The target is peptide-methionine (R)-S-oxide reductase.

Target sequence: MLARRTLLGAGLGAALVAVPMSARAGTTSSEADLEARVGEVRYSEAEWRSKLTPEQYEVLRRAATERRWTSALNYEKREGTFKCGGCGSPLFNSSAKYESGSGWPSFWQPLPGAVTEVTDRDFFMVRTEIRCAKCHGHLGHVFDDGPAPTGLRYCMNGVALAFEPKDGTAA

Starting minibinder sequence: QLNVFDLMSDDDADILGMEDAASIEKLLAYVAKFESEEAARAEIREEYPGDEDKVEAVMRLYRNYRARQ

Predicted complex (target, then binder):
Amino acid sequence: MLARRTLLGAGLGAALVAVPMSARAGTTSSEADLEARVGEVRYSEAEWRSKLTPEQYEVLRRAATERRWTSALNYEKREGTFKCGGCGSPLFNSSAKYESGSGWPSFWQPLPGAVTEVTDRDFFMVRTEIRCAKCHGHLGHVFDDGPAPTGLRYCMNGVALAFEPKDGTAA
Amino acid sequence: QLNVFDLMSDDDADILGMEDAASIEKLLAYVAKFESEEAARAEIREEYPGDEDKVEAVMRLYRNYRARQ
């Protein structure tokens, strides 16, 4: 039986807190699945590396943050759907996109059921990580400094997203 | 006017996962309490054991803050 090993064998290089219970009712992922970023879309890490660009992999699978102002999606104004760059699941409608001035693509609301919230604790603050609900890839964080109607800012890495224009015209 | 992104490079923001000015302001408020680089480093190492990249990113923020004192 390897029960205690899975609790500590996550291979962290540093002390890391973090994987919360799902606070929300309904379907919940196991803590092991949350730590491994495994959802209903399941690939090995080798398969993810072959499927994703290196930059996508670092964000979606390793929770890196892209540099401010580097994503072309900061400037994307067309009507359409922002999808997960890993699994293609629809995440945000363009109508919820707005200019936050932060340097990352920002939305005030996801599509229903599109994302999962995970508490991200650090020694100086607590944030709420946002993952794709289907593949559990890291997308970014949500903050409470957003606009009406929700007051929320979903701050997303553009590398983790793929945009599909409503009229099918490619960017 | 003080822009906290002037105190933290984009590379360090990536290392630390900083996605907003308020997060940087909170980290800055935390490190501002340390009276010496030695004290700051020791405390940050306890918070990020074994992750010297993150430790050094925080220490650069600390030094940049102190340089403006």
């Amino acid at each position: 039986m390897l029960a205690r090993r899975t609790l500590l064998g996550a291979g962290l290089g540093a002390a890391l807190v973090a994987v919360p219970m799902s606070a929300r009712a309904g379907t919940t992922s196991s803590e092991a699945d949350l730590e491994a970023r495994v959802g209903e879309v399941r690939y090995s890490e080798a398969e993810w590396r072959s499927k994703l660009t290196p930059e996508q992999y670092e964000v979606l699978r390793r929770a890196a943050t892209e540099r401010r102002w580097t994503s072309a999606l900061n400037y994307e104004k067309r009507e359409g759907t922002f999808k997960c760059g890993g699994c293609g699941s629809p995440l945000f409608n363009s109508s919820a996109k707005y200019e936050s001035g932060s340097g990352w693509p920002s939305f005030w609301q996801p599509l229903p059921g599109a994302v999962t919230e995970v508490t991200d604790r650090d020694f100086f603050m607590v944030r709420t990580e946002i993952r794709c609900a289907k593949c559990h890839g890291h997308l970014g964080h949500v903050f409470d400094d957003g606009p009406a109607p929700t007051g929320l800012r979903y701050c997303m890495n553009g590398v983790a997203l793929a945009f599909e224009p409503k009229d099918g015209t490619a960017a | 006017q003080l822009n906290v992104f002037d105190l933290m490079s984009d590379d360090d923001a990536d290392i630390l996962g900083m996605e907003d000015a308020a997060s940087i302001e909170k980290l800055l408020a935390y490190v501002a309490k340390f009276e010496s680089e030695e004290a700051a480093r020791a405390e940050i190492r306890e918070e990020y054991p074994g992750d010297e990249d993150k430790v050094e990113a925080v220490m650069r923020l600390y030094r940049n803050y102190r340089a403006r004192q």

Every structure here, and every gain, loss or tie in binding, is a computed estimate rather than a measurement.

Is the L16K/G17N mutant a stronger binder than the starting design, or a weaker one?

Result: A weaker one, by prediction. The binder gains a positive charge at the end of helix 1 and loses a flexible glycine in the following loop. Neither design settles reliably on the target, so contacts cannot explain the drop.

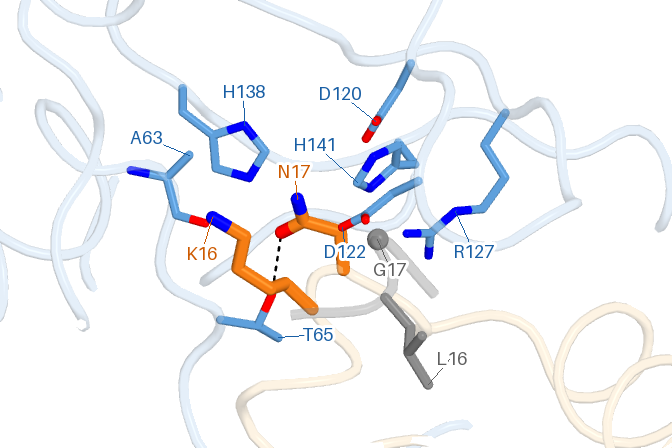
L16K/G17N near target T65, D120 and R127, with the old binder laid onto the new pose, old side chains in gray, new ones in orange and target residues in blue. Each close-up shows one of several predicted models, with close polar atoms joined by dashes; the text goes by what most predictions agree on, which may be fewer bonds.

Does E19H/Y30W damage binding to the target?

Result: It does; predicted binding suffers. Histidine replaces an acidic loop residue, while tryptophan enlarges an aromatic side chain in helix 2. The binder's placement remains uncertain, and either substitution could be responsible.

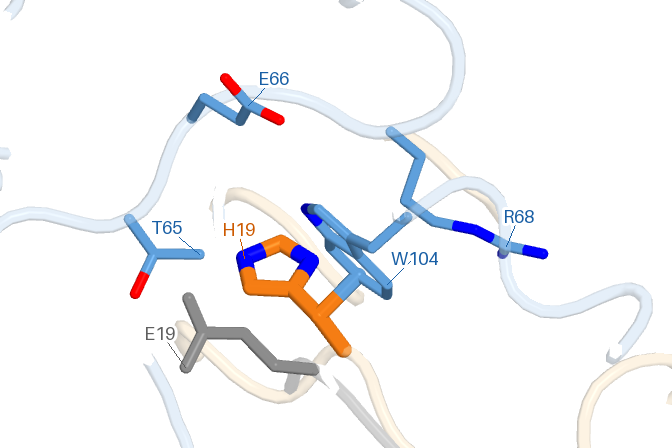
E19H near target T65, E66 and W104, with the old binder overlaid on the new pose.

How should L27I/E47L rank against the starting design?

Result: Below it in predicted binding. A leucine in helix 2 becomes its beta-branched isomer, and an acid in helix 3 turns hydrophobic. There is still no dependable interface to interpret.

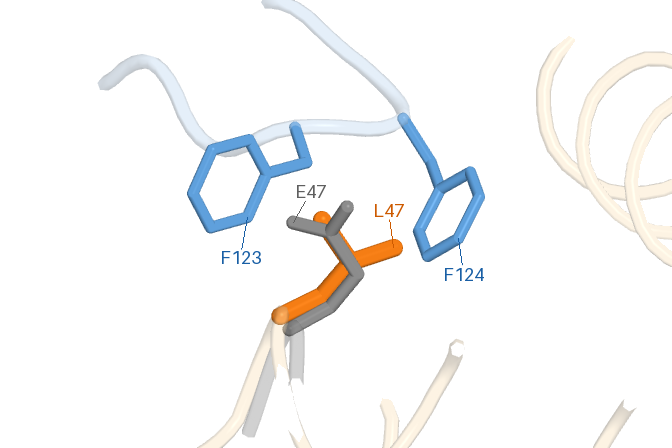
E47L near target F123 and F124, with the old binder overlaid on the new pose.

Is D14G/L16K likely to reinforce the interaction?

Result: No, it is predicted to undermine it. Both substitutions fall in helix 1. Glycine tends to destabilize helices, but L16K also appeared in an earlier weaker mutant, and without a trustworthy pose the cause stays open.

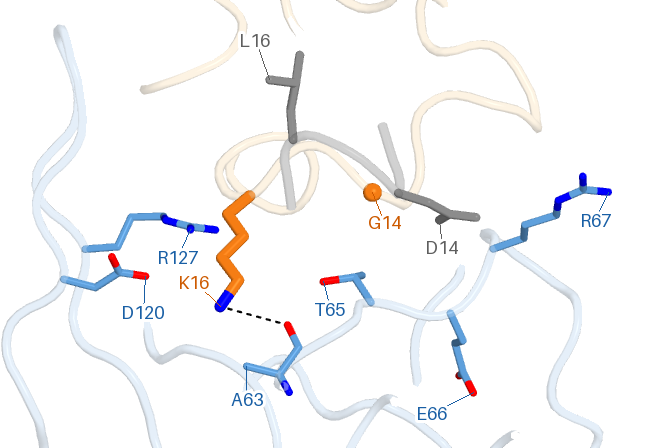
D14G/L16K beside target T65, E66, R67 and R127.

Should we expect A13L/M18I to leave binding intact, or change it?

Result: Change it, for the better, in the prediction. The binder now takes a well-defined position. Its loop residue I18 rests against target F124, while L13 in helix 1 grazes target R68. Hydrophobic packing may help seat the binder, though neither substitution can take sole credit. Both carry forward in the best design so far.

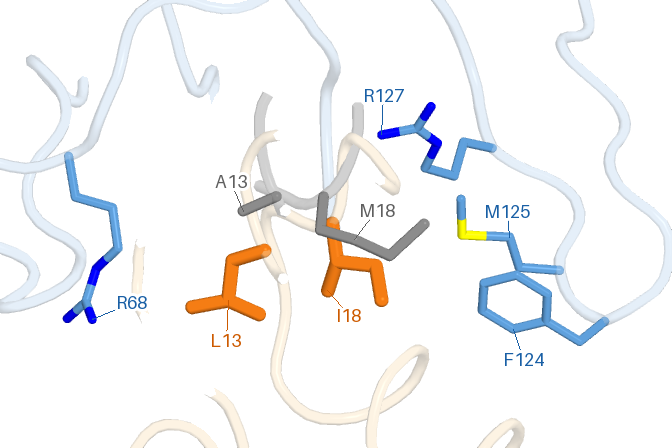
A13L/M18I with target R68, F124, M125 and R127.

Is I18R/E47W a stronger or a weaker binder than the best design so far?

Result: A far weaker one, as modelled. Binder I18 lay against target F124, and E47 in helix 3 against target F123, but the mutant has no clear placement. A charged arginine may suit this aromatic patch poorly, or the tryptophan may crowd it.

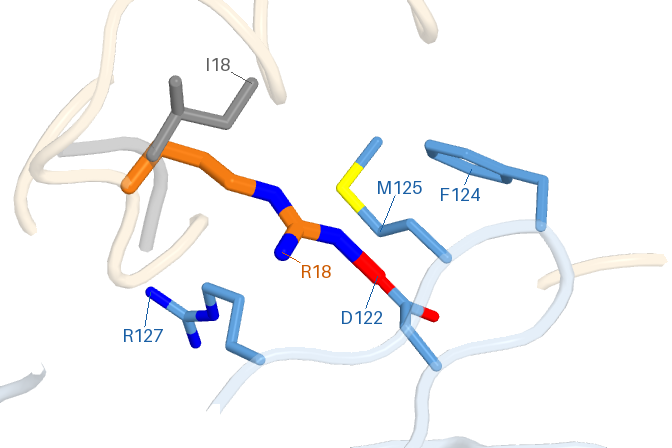
I18R among target D122, F124, M125 and R127.

Does D11E/S23Y harm binding?

Result: It does; computed binding suffers badly. Binder D11 in helix 1 formed a salt bridge with target R67, and S23 in helix 2 sat against target M125. The mutant no longer docks convincingly. Glutamate keeps the charge, so its extra length or the bulk of tyrosine may be the problem.

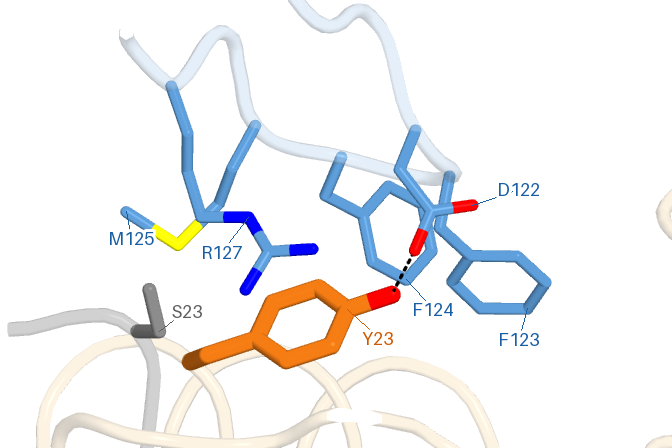
S23Y beside target F123, F124 and M125.

Where does L2H/D20T rank against the best design so far?

Result: Below it, by prediction. Both positions lie in binder loops. L2 brushed target G101, whereas H2 makes no lasting contact. T20 keeps the packing that D20 had with target F143, but neighboring binder E19 stops packing against target C155, suggesting that this loop is disturbed.

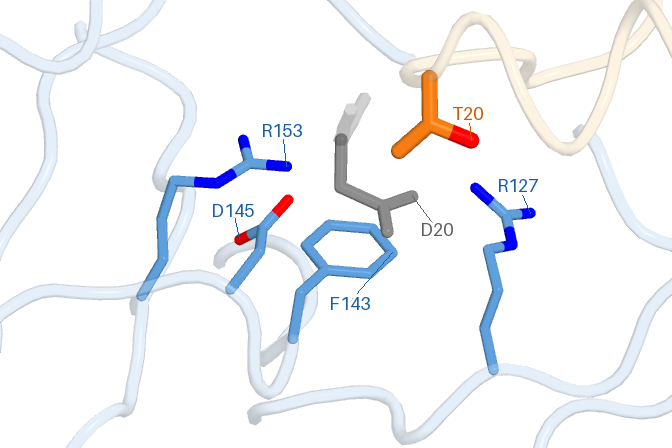
D20T with target F143, D145 and R153.

Is E19M/L27W likely to strengthen the interaction?

Result: No, it is expected to weaken it. Binder E19 reaches from its loop into a pocket lined by target T65, W104, F143 and C155. Methionine keeps that packing and a backbone hydrogen bond to target R153, but gives up a salt bridge to R127 and a hydrogen bond to H141. Filling the pocket may not be enough without a carboxylate.

In helix 2, W27 lies against target F123 and F124, as leucine did. Binder Y30 gains packing on F124 while I18 loses it, and binder K54 gains a salt bridge to target D122, so this rearrangement could also contribute.

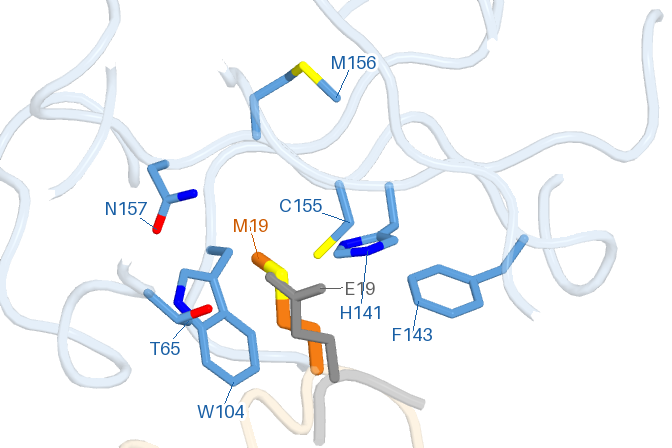
E19M among target T65, W104, H141, F143 and C155.

Will F5L/K26Q leave binding intact, or change it?

Result: Leave it about intact, as computed. In the binder's opening loop, L5 keeps the packing that F5 had on target R68 and adds target S102. In helix 2, Q26 skims target F124, as lysine did, and also M125. Binder L2 now packs against target S100, and binder D6 forms a salt bridge with R68. These additions bring no clear benefit, and the mutant is not carried forward.

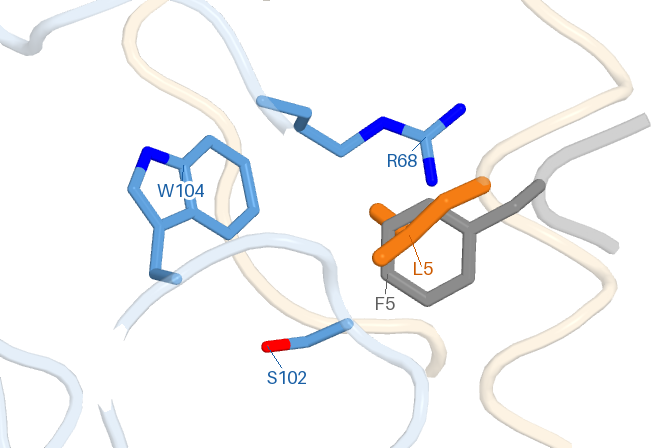
F5L beside target R68, S102 and W104.

Which better describes L2D/L27K: stronger than the best design so far, or weaker?

Result: Much weaker, by prediction, with no reliable pose. Binder L2 had only a glancing contact with target G101, while L27 nestled against target F123 and F124. Placing a charged lysine against those rings seems the likelier cause, although the pair does not isolate it.

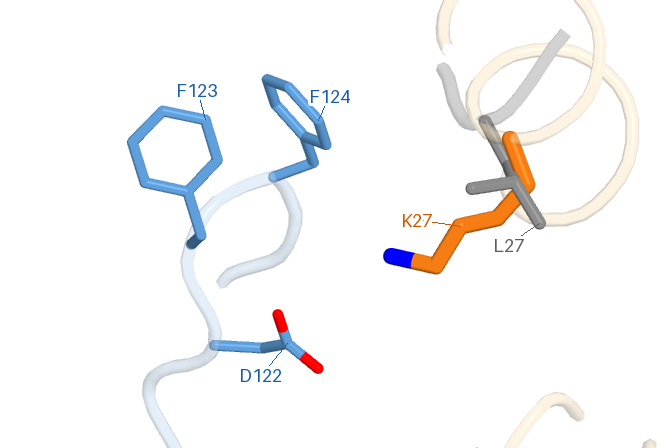
L27K near target D122, F123 and F124.

Does F5M/L13I impair binding?

Result: It does; modelled binding declines. Binder F5 packed against target R68, which methionine only grazes. Position 13 touches that arginine lightly before and after, and binder E19 gains packing on target H141. These modest shifts do not clearly explain the loss.

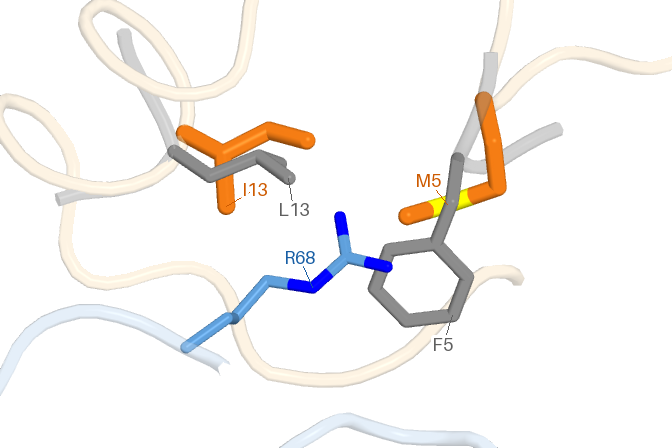
F5M/L13I around target R68.

How does D11A/D20V rank against the best design so far?

Result: Below it in computed binding. Alanine removes the salt bridge from binder position 11 to target R67, and V20 trades packing on target F143 for a faint contact with D145. Binder D10 also loses its salt bridge to target R68, and binder E19 its packing on target C155. Losing charge pairing with both arginines plausibly contributes.

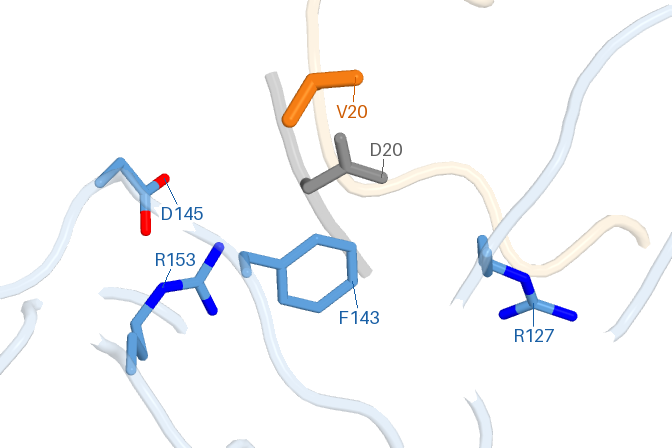
D20V with target F143, D145 and R153.

Is F5S/D14A likely to reinforce the interaction?

Result: Yes, and by a large predicted margin. The contacts do not explain why. Binder S5 gives up the packing that F5 had on target R68, and A14 in helix 1 skims target T65, E66 and R67 just as aspartate did. Alanine might help by stabilizing the helix and removing a negative charge near E66, but its effect cannot be separated from that of serine. Both substitutions join the best design so far.

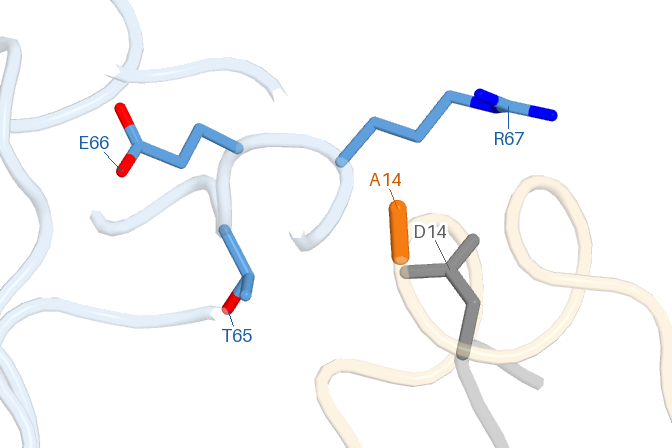
D14A beside target T65, E66 and R67.

Should we expect A14V/I18M to preserve binding, or change it?

Result: Change it, much for the worse, in the prediction. Binder V14 now presses on target R67, and M18 reaches target M125 as well as F124. Binder E19 gains packing on target H141, while binder D10 loses its packing on target R68. Valine may fit the helix poorly, or methionine may hold the loop less firmly than isoleucine.

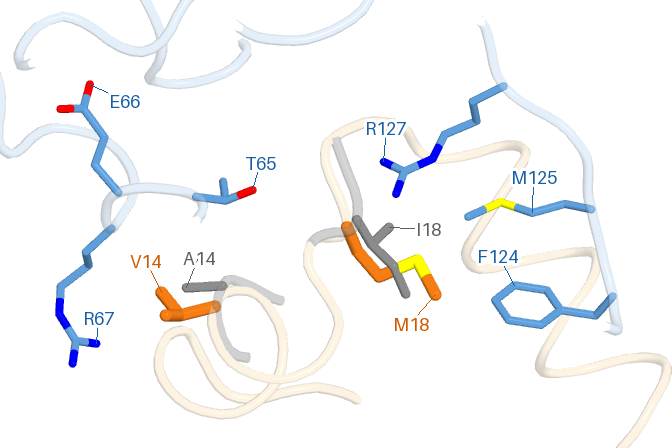
A14V/I18M with target R67, F124 and M125.

Is D11L/L13E a stronger binder than the best design so far, or a weaker one?

Result: A far weaker one, as computed. Two helix 1 positions swap roles: 11 goes from a salt bridge to packing with target R67, and 13 from packing to a salt bridge with target R68. Binder A14 and I44 gain packing on target R67 and F123, respectively, but binder E19 loses its backbone hydrogen bond to target R153. Net charge is unchanged, which suggests that the location of the acid matters.

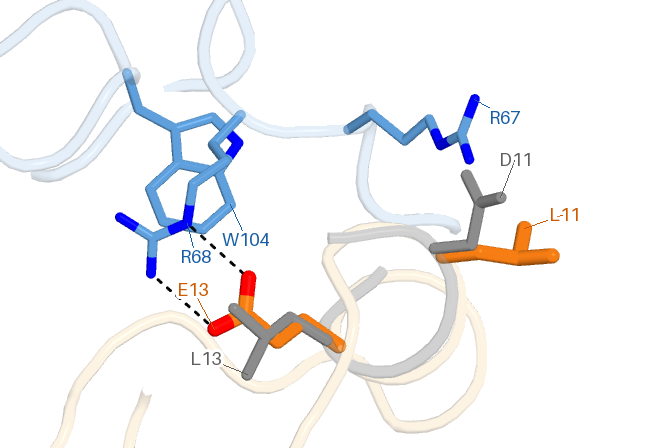
D11L/L13E beside target R67, R68 and W104.

The best design overall carries F5S/A13L/D14A/M18I and is predicted to bind far better than the start.

Final sequence: QLNVSDLMSDDDLAILGIEDAASIEKLLAYVAKFESEEAARAEIREEYPGDEDKVEAVMRLYRNYRARQ

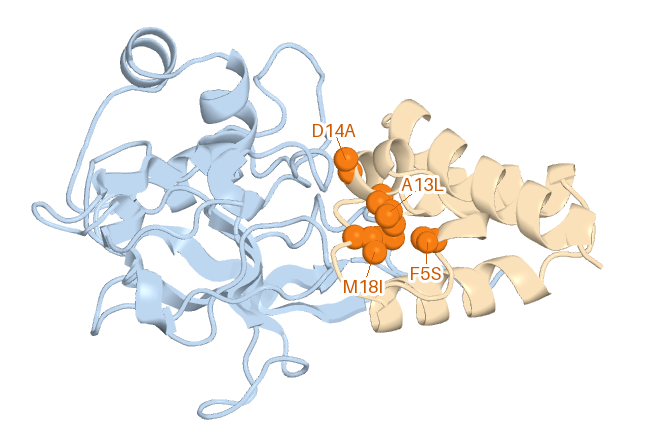
The final complex, with the target in pale blue, the binder in pale orange and the F5S/A13L/D14A/M18I side chains as orange spheres.

For this target, the predictions favor a glutamate at binder position 19, filling the pocket of target T65, W104, F143 and C155 while bonding to R127, H141 and R153. Around it, binder G17 makes a backbone hydrogen bond to R127, and binder D20 rests on F143. In helix 1, the preferred pattern is aspartates at 10 and 11, paired with target R68 and R67, respectively, plus leucine at 13 and a small alanine at 14. Position 5 need not touch the target.

Target F123 and F124 appear to want mostly hydrophobic partners, supplied by binder I18, L27 and Y30. Binder E47 and Y48 complete the cover over F123, with Y48 also hydrogen bonding to target D122.

Because the substitutions came in pairs, the warnings are inferences: avoid positive charge at 18 or 27, bulkier side chains at 14 or 23, and replacing the acids at 11, 19 or 20. Extra contacts alone are no guarantee of better predicted binding.